# Editing a nanobody against a Macrococcus SCP domain

The starting design is a nanobody that lays its long CDR3 loop across an SCP domain-containing protein from Macrococcus, with CDR2 and the framework touching alongside. Every structure here is a model, and computation alone decides whether an edit improves, weakens or maintains binding.

Target sequence: MNGERTKRGIAPLYYNSNTSVISGTNTRAYEVTRYFSHYRPNGTLFTTAFAPAVRPYVKGENVMRRALRTGEMPTSDARYLAKMMFEQWKQSPDHLQNMLRTSYKRASISVKVAYDAKAKRNYYYAVQIFTTK

Starting nanobody: QVQLVETGGGLVQAGGSLRLSCVASGGTSSISAMGWFRQAPGKERDFVAGIEWSDGETYYQDSVKGRFTISRDNAKNTVYLQMNSLKPEDTAVYYCKADVVTVGLSVTVDDVWGRGTLVTVSS

In silico complex, binder last:
């Protein structure tokens, strides 16, 4: 992510260590395994997953999913997961433009694995949250 | 395009009250939240109060809790800020802000601002 910003002269993003931002990001990652959308299962926008104190600063979301091969075991290798997520989002103009918005200062990321019974496959689901503080 | 118009600013003595109004027009179905910010001379624009459009949840800067109340009238697309027990340090230009959502493959929330209304609190 920061490589693409640096190439373009945009300030790098830092990870957001605020516990309410992390908690909301993890909640979103869980929700997208069940309902793959920027809206929550209760019909509200993703921002409502975050405590009110941080909501004014939560300004963007990217989501993705990617199937594992049949029989492939999921990994928790952070470097592999980060590369997989950012390469996929980078190839999507909308997701790339979101990652490049200059108003963002920090980001929070969460990845979950869930089985899709209709597809009979495990998927990685990832949520990337952008904040202005 | 969402447009915001603030009214209700003015001069008031310390301890007094004012009610600010902000009317939203154009594309208002894209609004997810509204709120108020203020900017005192020589300072940055600071958050004051906000209200979530979907469930009406409100949130406040600590320095205004118990003195200021944000509310909405959905039929009029209007947000109010009731300011009680005003202090000279509340003197600022007050700006209404709307969170305007764009949904595609990704989602972004843009800030739309009103022109501001001046509140002056004399001692």
């Amino acid at each position: 992510m920061n490589g693409e910003r640096t190439k373009r002269g945009i300030a790098p993003l830092y990870y957001n260590s605020n516990t309410s931002v992390i908690s909301g990001t993890n909640t979103r990652a869980y929700e997208v395994t069940r309902y793959f959308s920027h809206y929550r299962p209760n019909g509200t926008l993703f921002t409502t997953a975050f405590a009110p104190a941080v909501r004014p600063y939560v300004k963007g979301e990217n989501v993705m999913r990617r199937a594992l091969r049949t029989g492939e075991m999921p990994t928790s290798d952070a470097r592999y997961l980060a590369k997989m997520m950012f390469e996929q989002w980078k190839q999507s103009p909308d997701h790339l433009q979101n990652m490049l918005r200059t108003s963002y200062k920090r980001a929070s990321i969460s990845v979950k694995v869930a089985y899709d019974a209709k597809a009979k496959r495990n998927y990685y689901y990832a949520v990337q949250i952008f904040t202005t503080k | 395009q969402v447009q915001l118009v603030e009214t209700g600013g003015g001069l008031v003595q310390a301890g007094g009250s004012l009610r600010l109004s902000c009317v939203a027009s154009g594309g208002t179905s894209s609004i997810s939240a509204m709120g108020w910010f203020r900017q005192a001379p020589g300072k940055e624009r600071d958050f004051v109060a906000g209200i979530e459009w979907s469930d009406g949840e409100t949130y406040y800067q600590d320095s205004v809790k118990g003195r200021f109340t944000i509310s909405r009238d959905n039929a009029k697309n209007t947000v109010y800020l009731q300011m009680n027990s005003l202090k000279p340090e509340d003197t600022a230009v007050y700006y209404c802000k709307a969170d305007v959502v764009t949904v595609g493959l990704s989602v972004t929330v843009d800030d739309v601002w009103g022109r501001g209304t001046l509140v002056t609190v004399s001692s």

Numbering runs sequentially along each chain, without an antibody scheme. The binder's residues 105 to 109 form backbone hydrogen bonds with the target's His38, Lys59, Glu61, Asp94, His95 and Asn98. Around them, acidic binder residues pair with the target's Arg55, Lys59 and Arg101.

## L105T

Can a polar residue replace the binder's Leu105, which rests against the target's Asp94 and hydrogen-bonds through its backbone to His38, Asp94 and His95? The edit is predicted to be harmless, and the starting design remains the current lead. Threonine keeps the histidine bonds and reaches Asp94 with its hydroxyl, which may offset the contacts lost there.

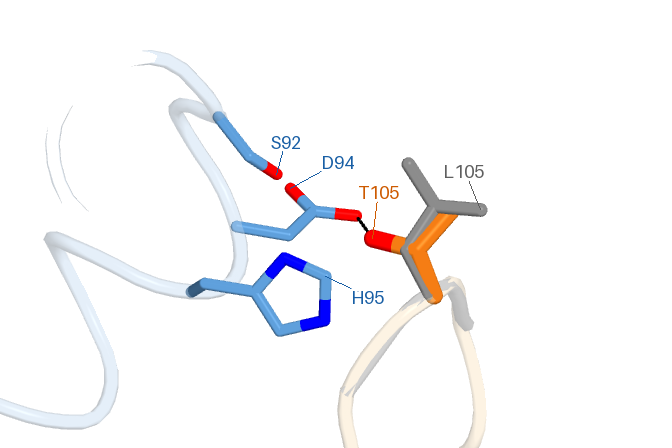
L105T beside the target's Ser92, Asp94 and His95, with the old side chain gray, the new one orange and target residues blue. Each close-up shows one of several predicted models, with close polar atoms joined by dashes; the description keeps to bonds found in a majority of the models.

## L105I

What about isoleucine at that same spot beside the target's Asp94? It scores about level with the current lead and is not kept. Ile105 touches Asp94 and His95, retaining only the backbone bond to His38. The position seems fairly indifferent to side-chain shape.

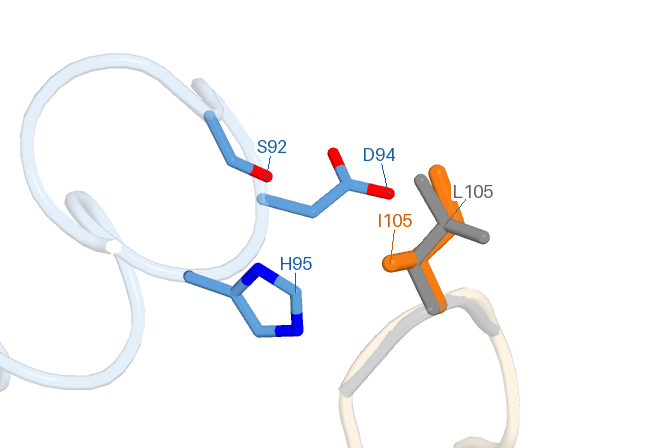
L105I with the target's Ser92, Asp94 and His95.

## S54W + S106G

What if one binder serine grows while another shrinks? Ser54 only grazes the target's Thr44, whereas Ser106 hydrogen-bonds to Asp94's backbone and sits against His95 and Asn98. The pair scores below the current lead and is dropped. The complex cannot be modelled reliably, so either tryptophan's bulk or glycine's flexibility and missing hydroxyl could be responsible.

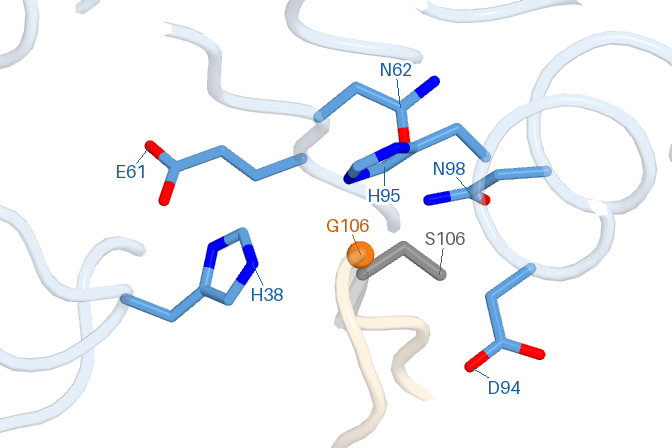
S106G amid the target's His38, Glu61, Asn62, Asp94, His95 and Asn98.

## V109I

Is there room for another carbon on the binder's Val109, which touches the target's Lys59 and pairs with its backbone? The edit is expected to help, and it becomes the current lead. Ile109 keeps both interactions and reaches the target's Phe46, while the binder's Thr108 meets Asn98. Fuller nonpolar contact plausibly outweighs the loss of the binder's Glu52 salt bridge to Arg55 and its Val107 contact with Glu61.

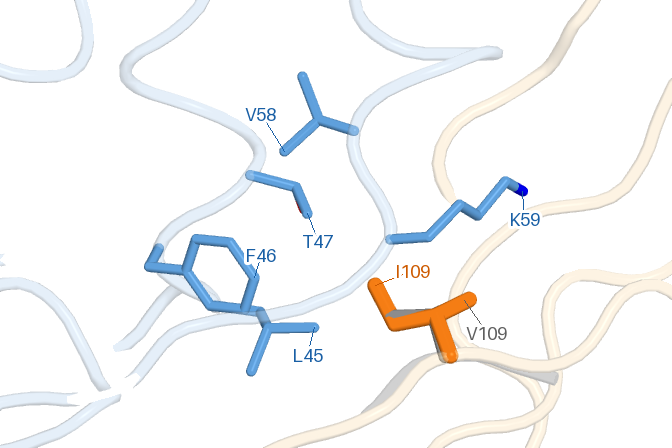
V109I near the target's Leu45, Phe46, Thr47, Val58 and Lys59.

## S106I

Could isoleucine stand in for the binder's Ser106, now bonded to the target's Asp94 backbone and touching Asn98? It scores far below the current lead and is discarded. No dependable binding arrangement emerges, though a bulky branched group may simply crowd this spot.

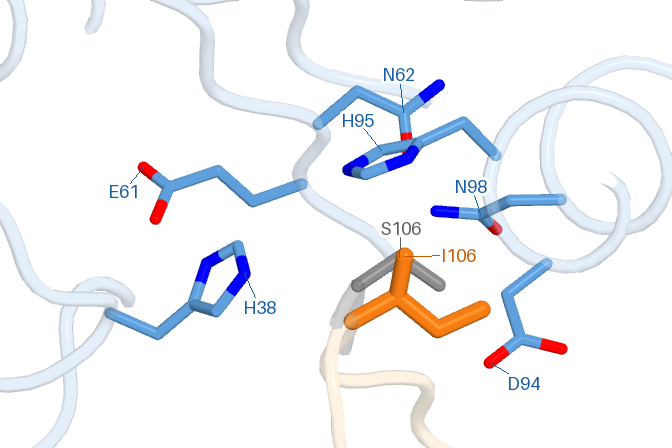
S106I among the target's His38, Glu61, Asn62, Asp94, His95 and Asn98.

## S106Q

Would glutamine, which can also donate a hydrogen bond, suit the place where the binder's Ser106 meets the target's Asp94 and Asn98? This edit is predicted to be harmful, so serine stays. The model is again too uncertain to show contacts, but polarity apparently does not make up for extra length.

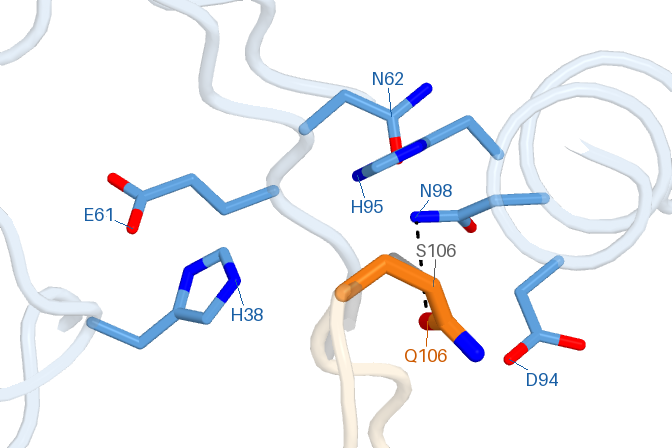
S106Q with the target's His38, Glu61, Asn62, Asp94, His95 and Asn98.

## S106V

How does valine fare in place of the binder's Ser106 and its bond to the target's Asp94? The swap is predicted to be harmless but is not adopted. Val106 nestles against Asp94, His95 and Asn98, although the binder's Leu105 loses backbone bonds to Asp94 and His95, and Ile109 leaves Phe46. Since valine is tolerated, compactness seems to matter more than the hydroxyl.

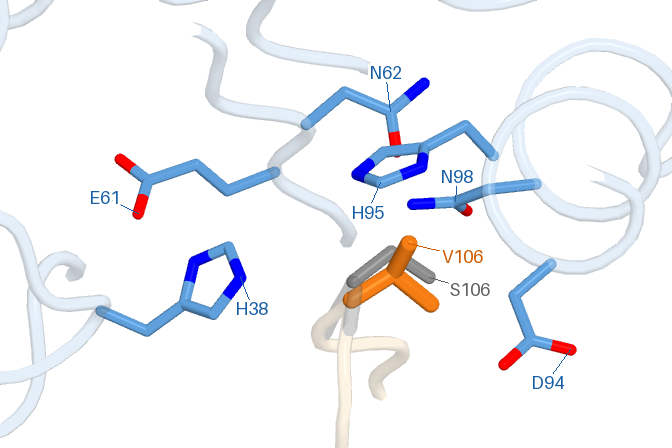
S106V surrounded by the target's His38, Glu61, Asn62, Asp94, His95 and Asn98.

## Y59E + I109L

What happens when the binder's Tyr59, lying against the target's Pro52, turns acidic, and Ile109, against Phe46 and Lys59, becomes leucine? The pair scores on a par with the current lead, which stays. Glu59 touches Pro52 and Ala53, and Leu109 adds Thr47. The binder's Glu52 and Asp55 gain salt bridges to the target's Arg55, while Thr108 leaves Asn98. Both edits may be neutral, or their effects may cancel.

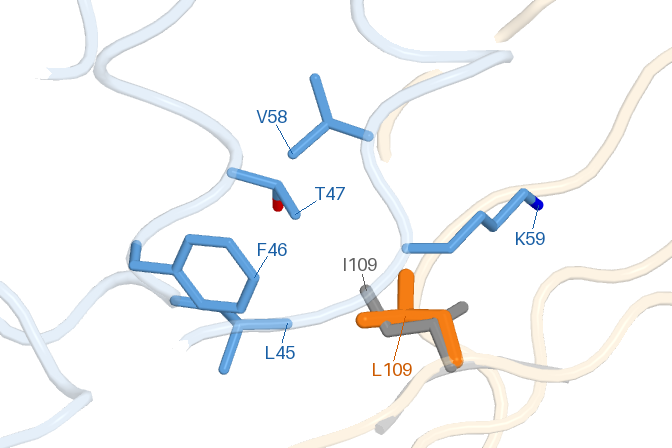
I109L near the target's Leu45, Phe46, Thr47, Val58 and Lys59.

## V107A

Can the binder's Val107 be trimmed? It contacts the target's His38 and Phe46, and its backbone bonds to Glu61 and Asn98. Alanine scores above the current lead and is carried forward. It preserves those interactions and adds a backbone bond to His38, which the binder's Val103 now touches too. A smaller side chain probably lets the loop settle closer, even though Leu105 loses its bond to Asp94 and Ile109 its contact with Phe46.

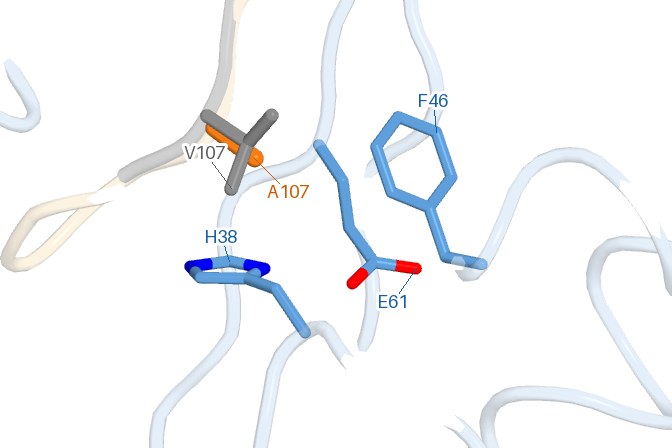
V107A beside the target's His38, Phe46 and Glu61.

## D111E

Does reach matter for the binder's Asp111, which forms a salt bridge with the target's Lys59? Glutamate is expected neither to help nor to hurt, so aspartate remains. Glu111 keeps the bridge and also leans on the lysine, suggesting that either acid can serve.

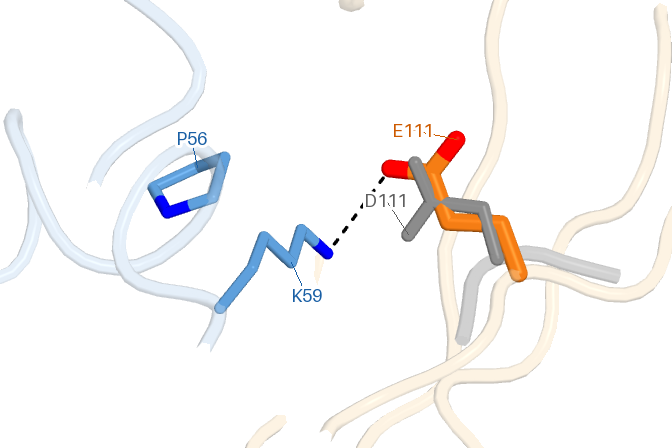
D111E with the target's Pro56 and Lys59.

## V103I

What does an extra carbon do for the binder's Val103, set against the target's His38 and Tyr39? The result scores much like the current lead and is set aside. Ile103 touches the same rings, so the added bulk apparently finds nothing new to cover.

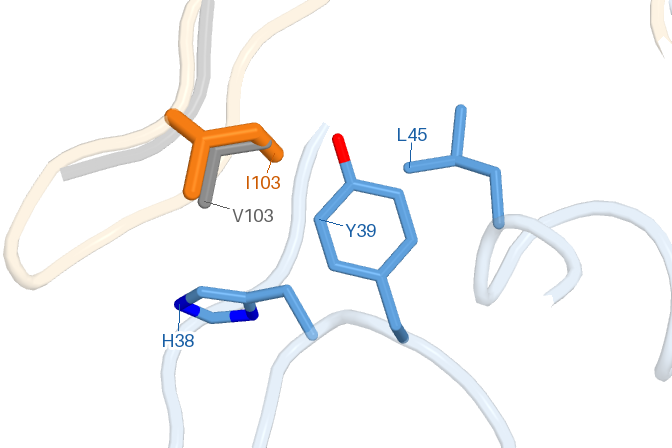
V103I near the target's His38, Tyr39 and Leu45.

## E52Q + G104R

What follows from making the binder more positive? Its Glu52 touches the target's Thr48, and its Gly104 only skims His38. Together the edits are predicted to be helpful, and both enter the current lead. Gln52 stays against Thr48, Arg104 forms a salt bridge with the target's Asp94, and Leu105 regains its backbone bond there. The new charge pair is an attractive explanation, but neither edit is tested alone.

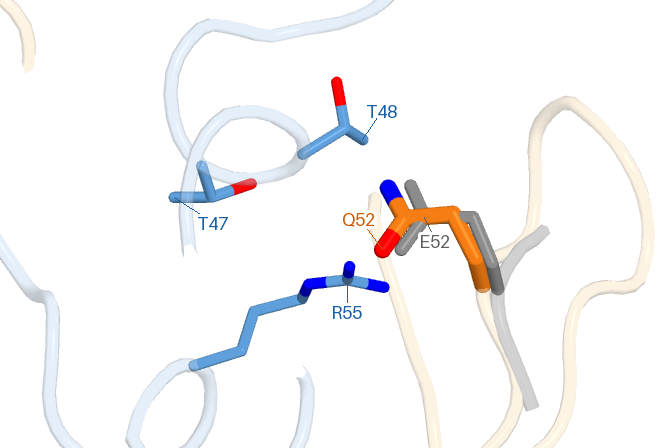
E52Q beside the target's Thr47, Thr48 and Arg55.

## L105I + I109W

Can isoleucine at 105 be combined with tryptophan at 109? The binder's Leu105 engages the target's His38, Asp94 and His95, while Ile109 lies along Lys59. The combination is expected to hurt badly and is rejected, with no trustworthy model of the complex. Because L105I was neutral in an earlier design, suspicion falls on tryptophan, whose large ring may disrupt the backbone pairing with Lys59.

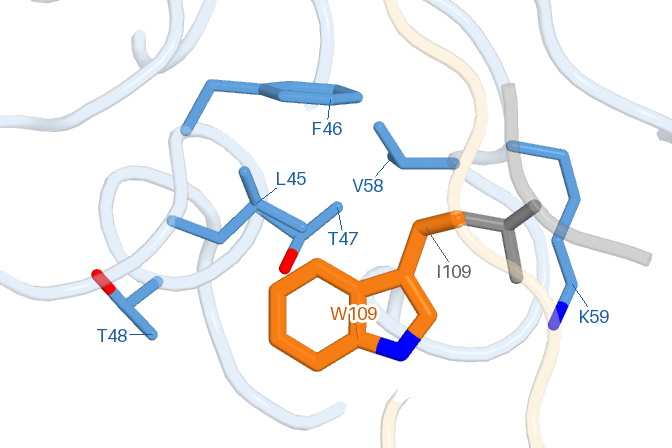
I109W among the target's Leu45, Phe46, Thr47, Thr48, Val58 and Lys59.

## S54T + T108D

How do a threonine and an aspartate do together? The binder's Ser54 brushes the target's Thr44, and Thr108 rests against Asn98 and Arg101. This design scores far below the current lead and goes no further. Thr54 remains peripheral. Asp108 forms a salt bridge with Arg101 but leaves Asn98, and the binder's Ser106 rearranges its bonds to Asp94. Partly burying a charge could cost more than the bridge returns, although the edits cannot be separated.

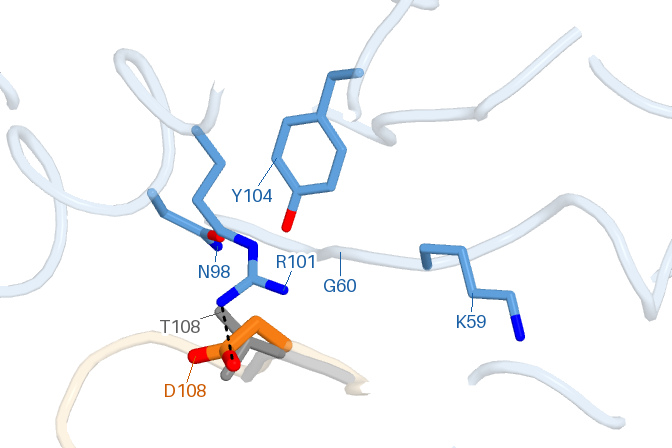
T108D with the target's Lys59, Gly60, Asn98, Arg101 and Tyr104.

## A107S

Does a hydroxyl suit the binder's Ala107, tucked against the target's His38 and Phe46 with its backbone bonded to His38, Glu61 and Asn98? Serine is predicted to be harmful, so alanine stays. The contacts are unchanged and offer no explanation. Possibly the hydroxyl sheds its water beside Phe46 without finding a new partner.

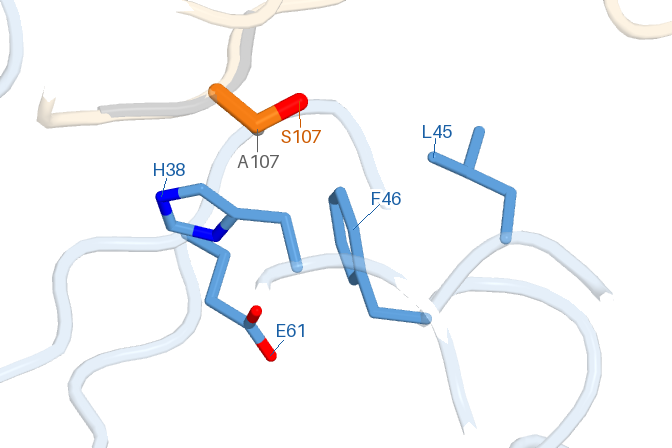
A107S near the target's His38, Leu45, Phe46 and Glu61.

## D110Y

Can an aromatic ring replace the salt bridge between the binder's Asp110 and the target's Arg101? Tyrosine scores below the current lead and is not retained. It makes only glancing contact with Arg101, and a new bond from the binder's Ile109 backbone to that arginine seemingly cannot replace the charge pair.

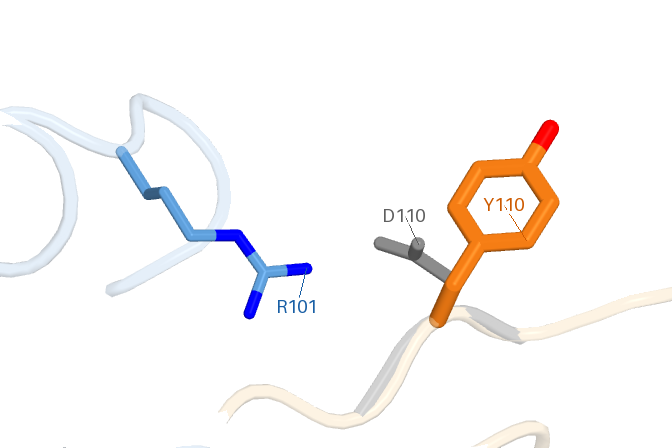
D110Y with the target's Arg101.

## Y59R

What if arginine replaces the binder's Tyr59, which now lies over the target's Pro52 and Pro56? The edit is expected to hurt, and tyrosine stays. Arg59 hardly reaches either proline, and the binder's Phe47, Gln52 and Thr108 lose contacts with Pro56, Thr48 and Asn98, respectively. Glutamate was tolerated here alongside I109L, so positive charge near the target's Arg55 may matter more than the missing ring.

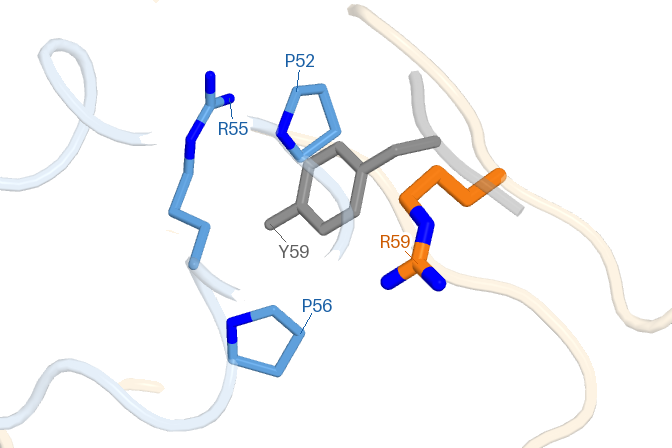
Y59R beside the target's Pro52, Arg55 and Pro56.

## T58P

What does proline do at the binder's Thr58, a CDR2 residue with no consistent target contact? It scores above the current lead and takes its place. Pro58 has no stable partner either, and the binder's Glu57 loses its salt bridge to the target's Arg55. Contacts do not explain the gain, though proline may stiffen the loop in a useful shape.

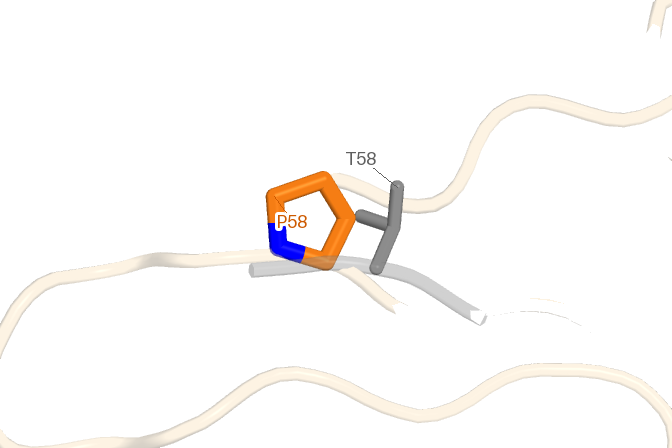
T58P, with no target residue close enough to draw.

## The resulting design

The best design overall carries E52Q + T58P + G104R + V107A + V109I. It scores far above the starting nanobody, and its interface is predicted with confidence.

Final nanobody: QVQLVETGGGLVQAGGSLRLSCVASGGTSSISAMGWFRQAPGKERDFVAGIQWSDGEPYYQDSVKGRFTISRDNAKNTVYLQMNSLKPEDTAVYYCKADVVTVRLSATIDDVWGRGTLVTVSS

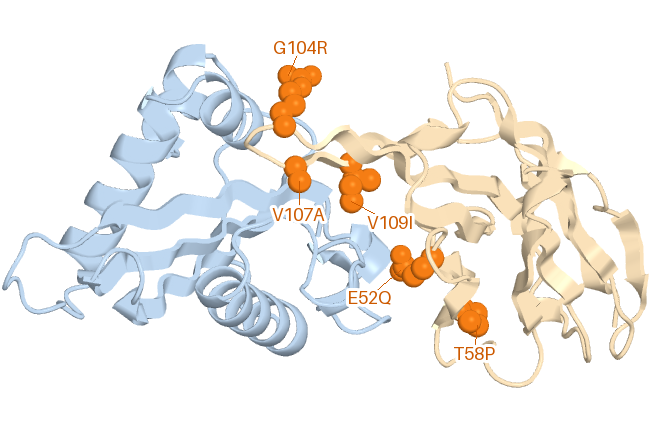
The whole final complex, with the target pale blue, the binder pale orange and side chains that differ from the start as orange spheres.

## What this target wants

The predictions favor a CDR3 whose residues 105 to 109 lie close enough to hydrogen-bond through their backbone to the target's His38, Lys59, Glu61, Asp94, His95 and Asn98. Binder position 105 accepts leucine, isoleucine or threonine. Position 106 needs something compact, such as serine or valine, and 107 does best with alanine against the target's His38 and Phe46. Position 109 suits isoleucine and probably leucine.

Around that core, the models favor an acid at binder position 110 facing the target's Arg101, and accept either acid at 111 facing Lys59. Valine or isoleucine at 103 covers the target's Tyr39. In CDR2, they favor proline at 58 and tyrosine at 59 over the target's prolines. Arginine at 104, facing Asp94, is favored together with glutamine at 52.

They argue against isoleucine or glutamine at binder position 106, serine at 107, tyrosine at 110 and arginine at 59. Tryptophan at 109, aspartate at 108 and glycine at 106 are also suspect, though each appears only alongside another edit.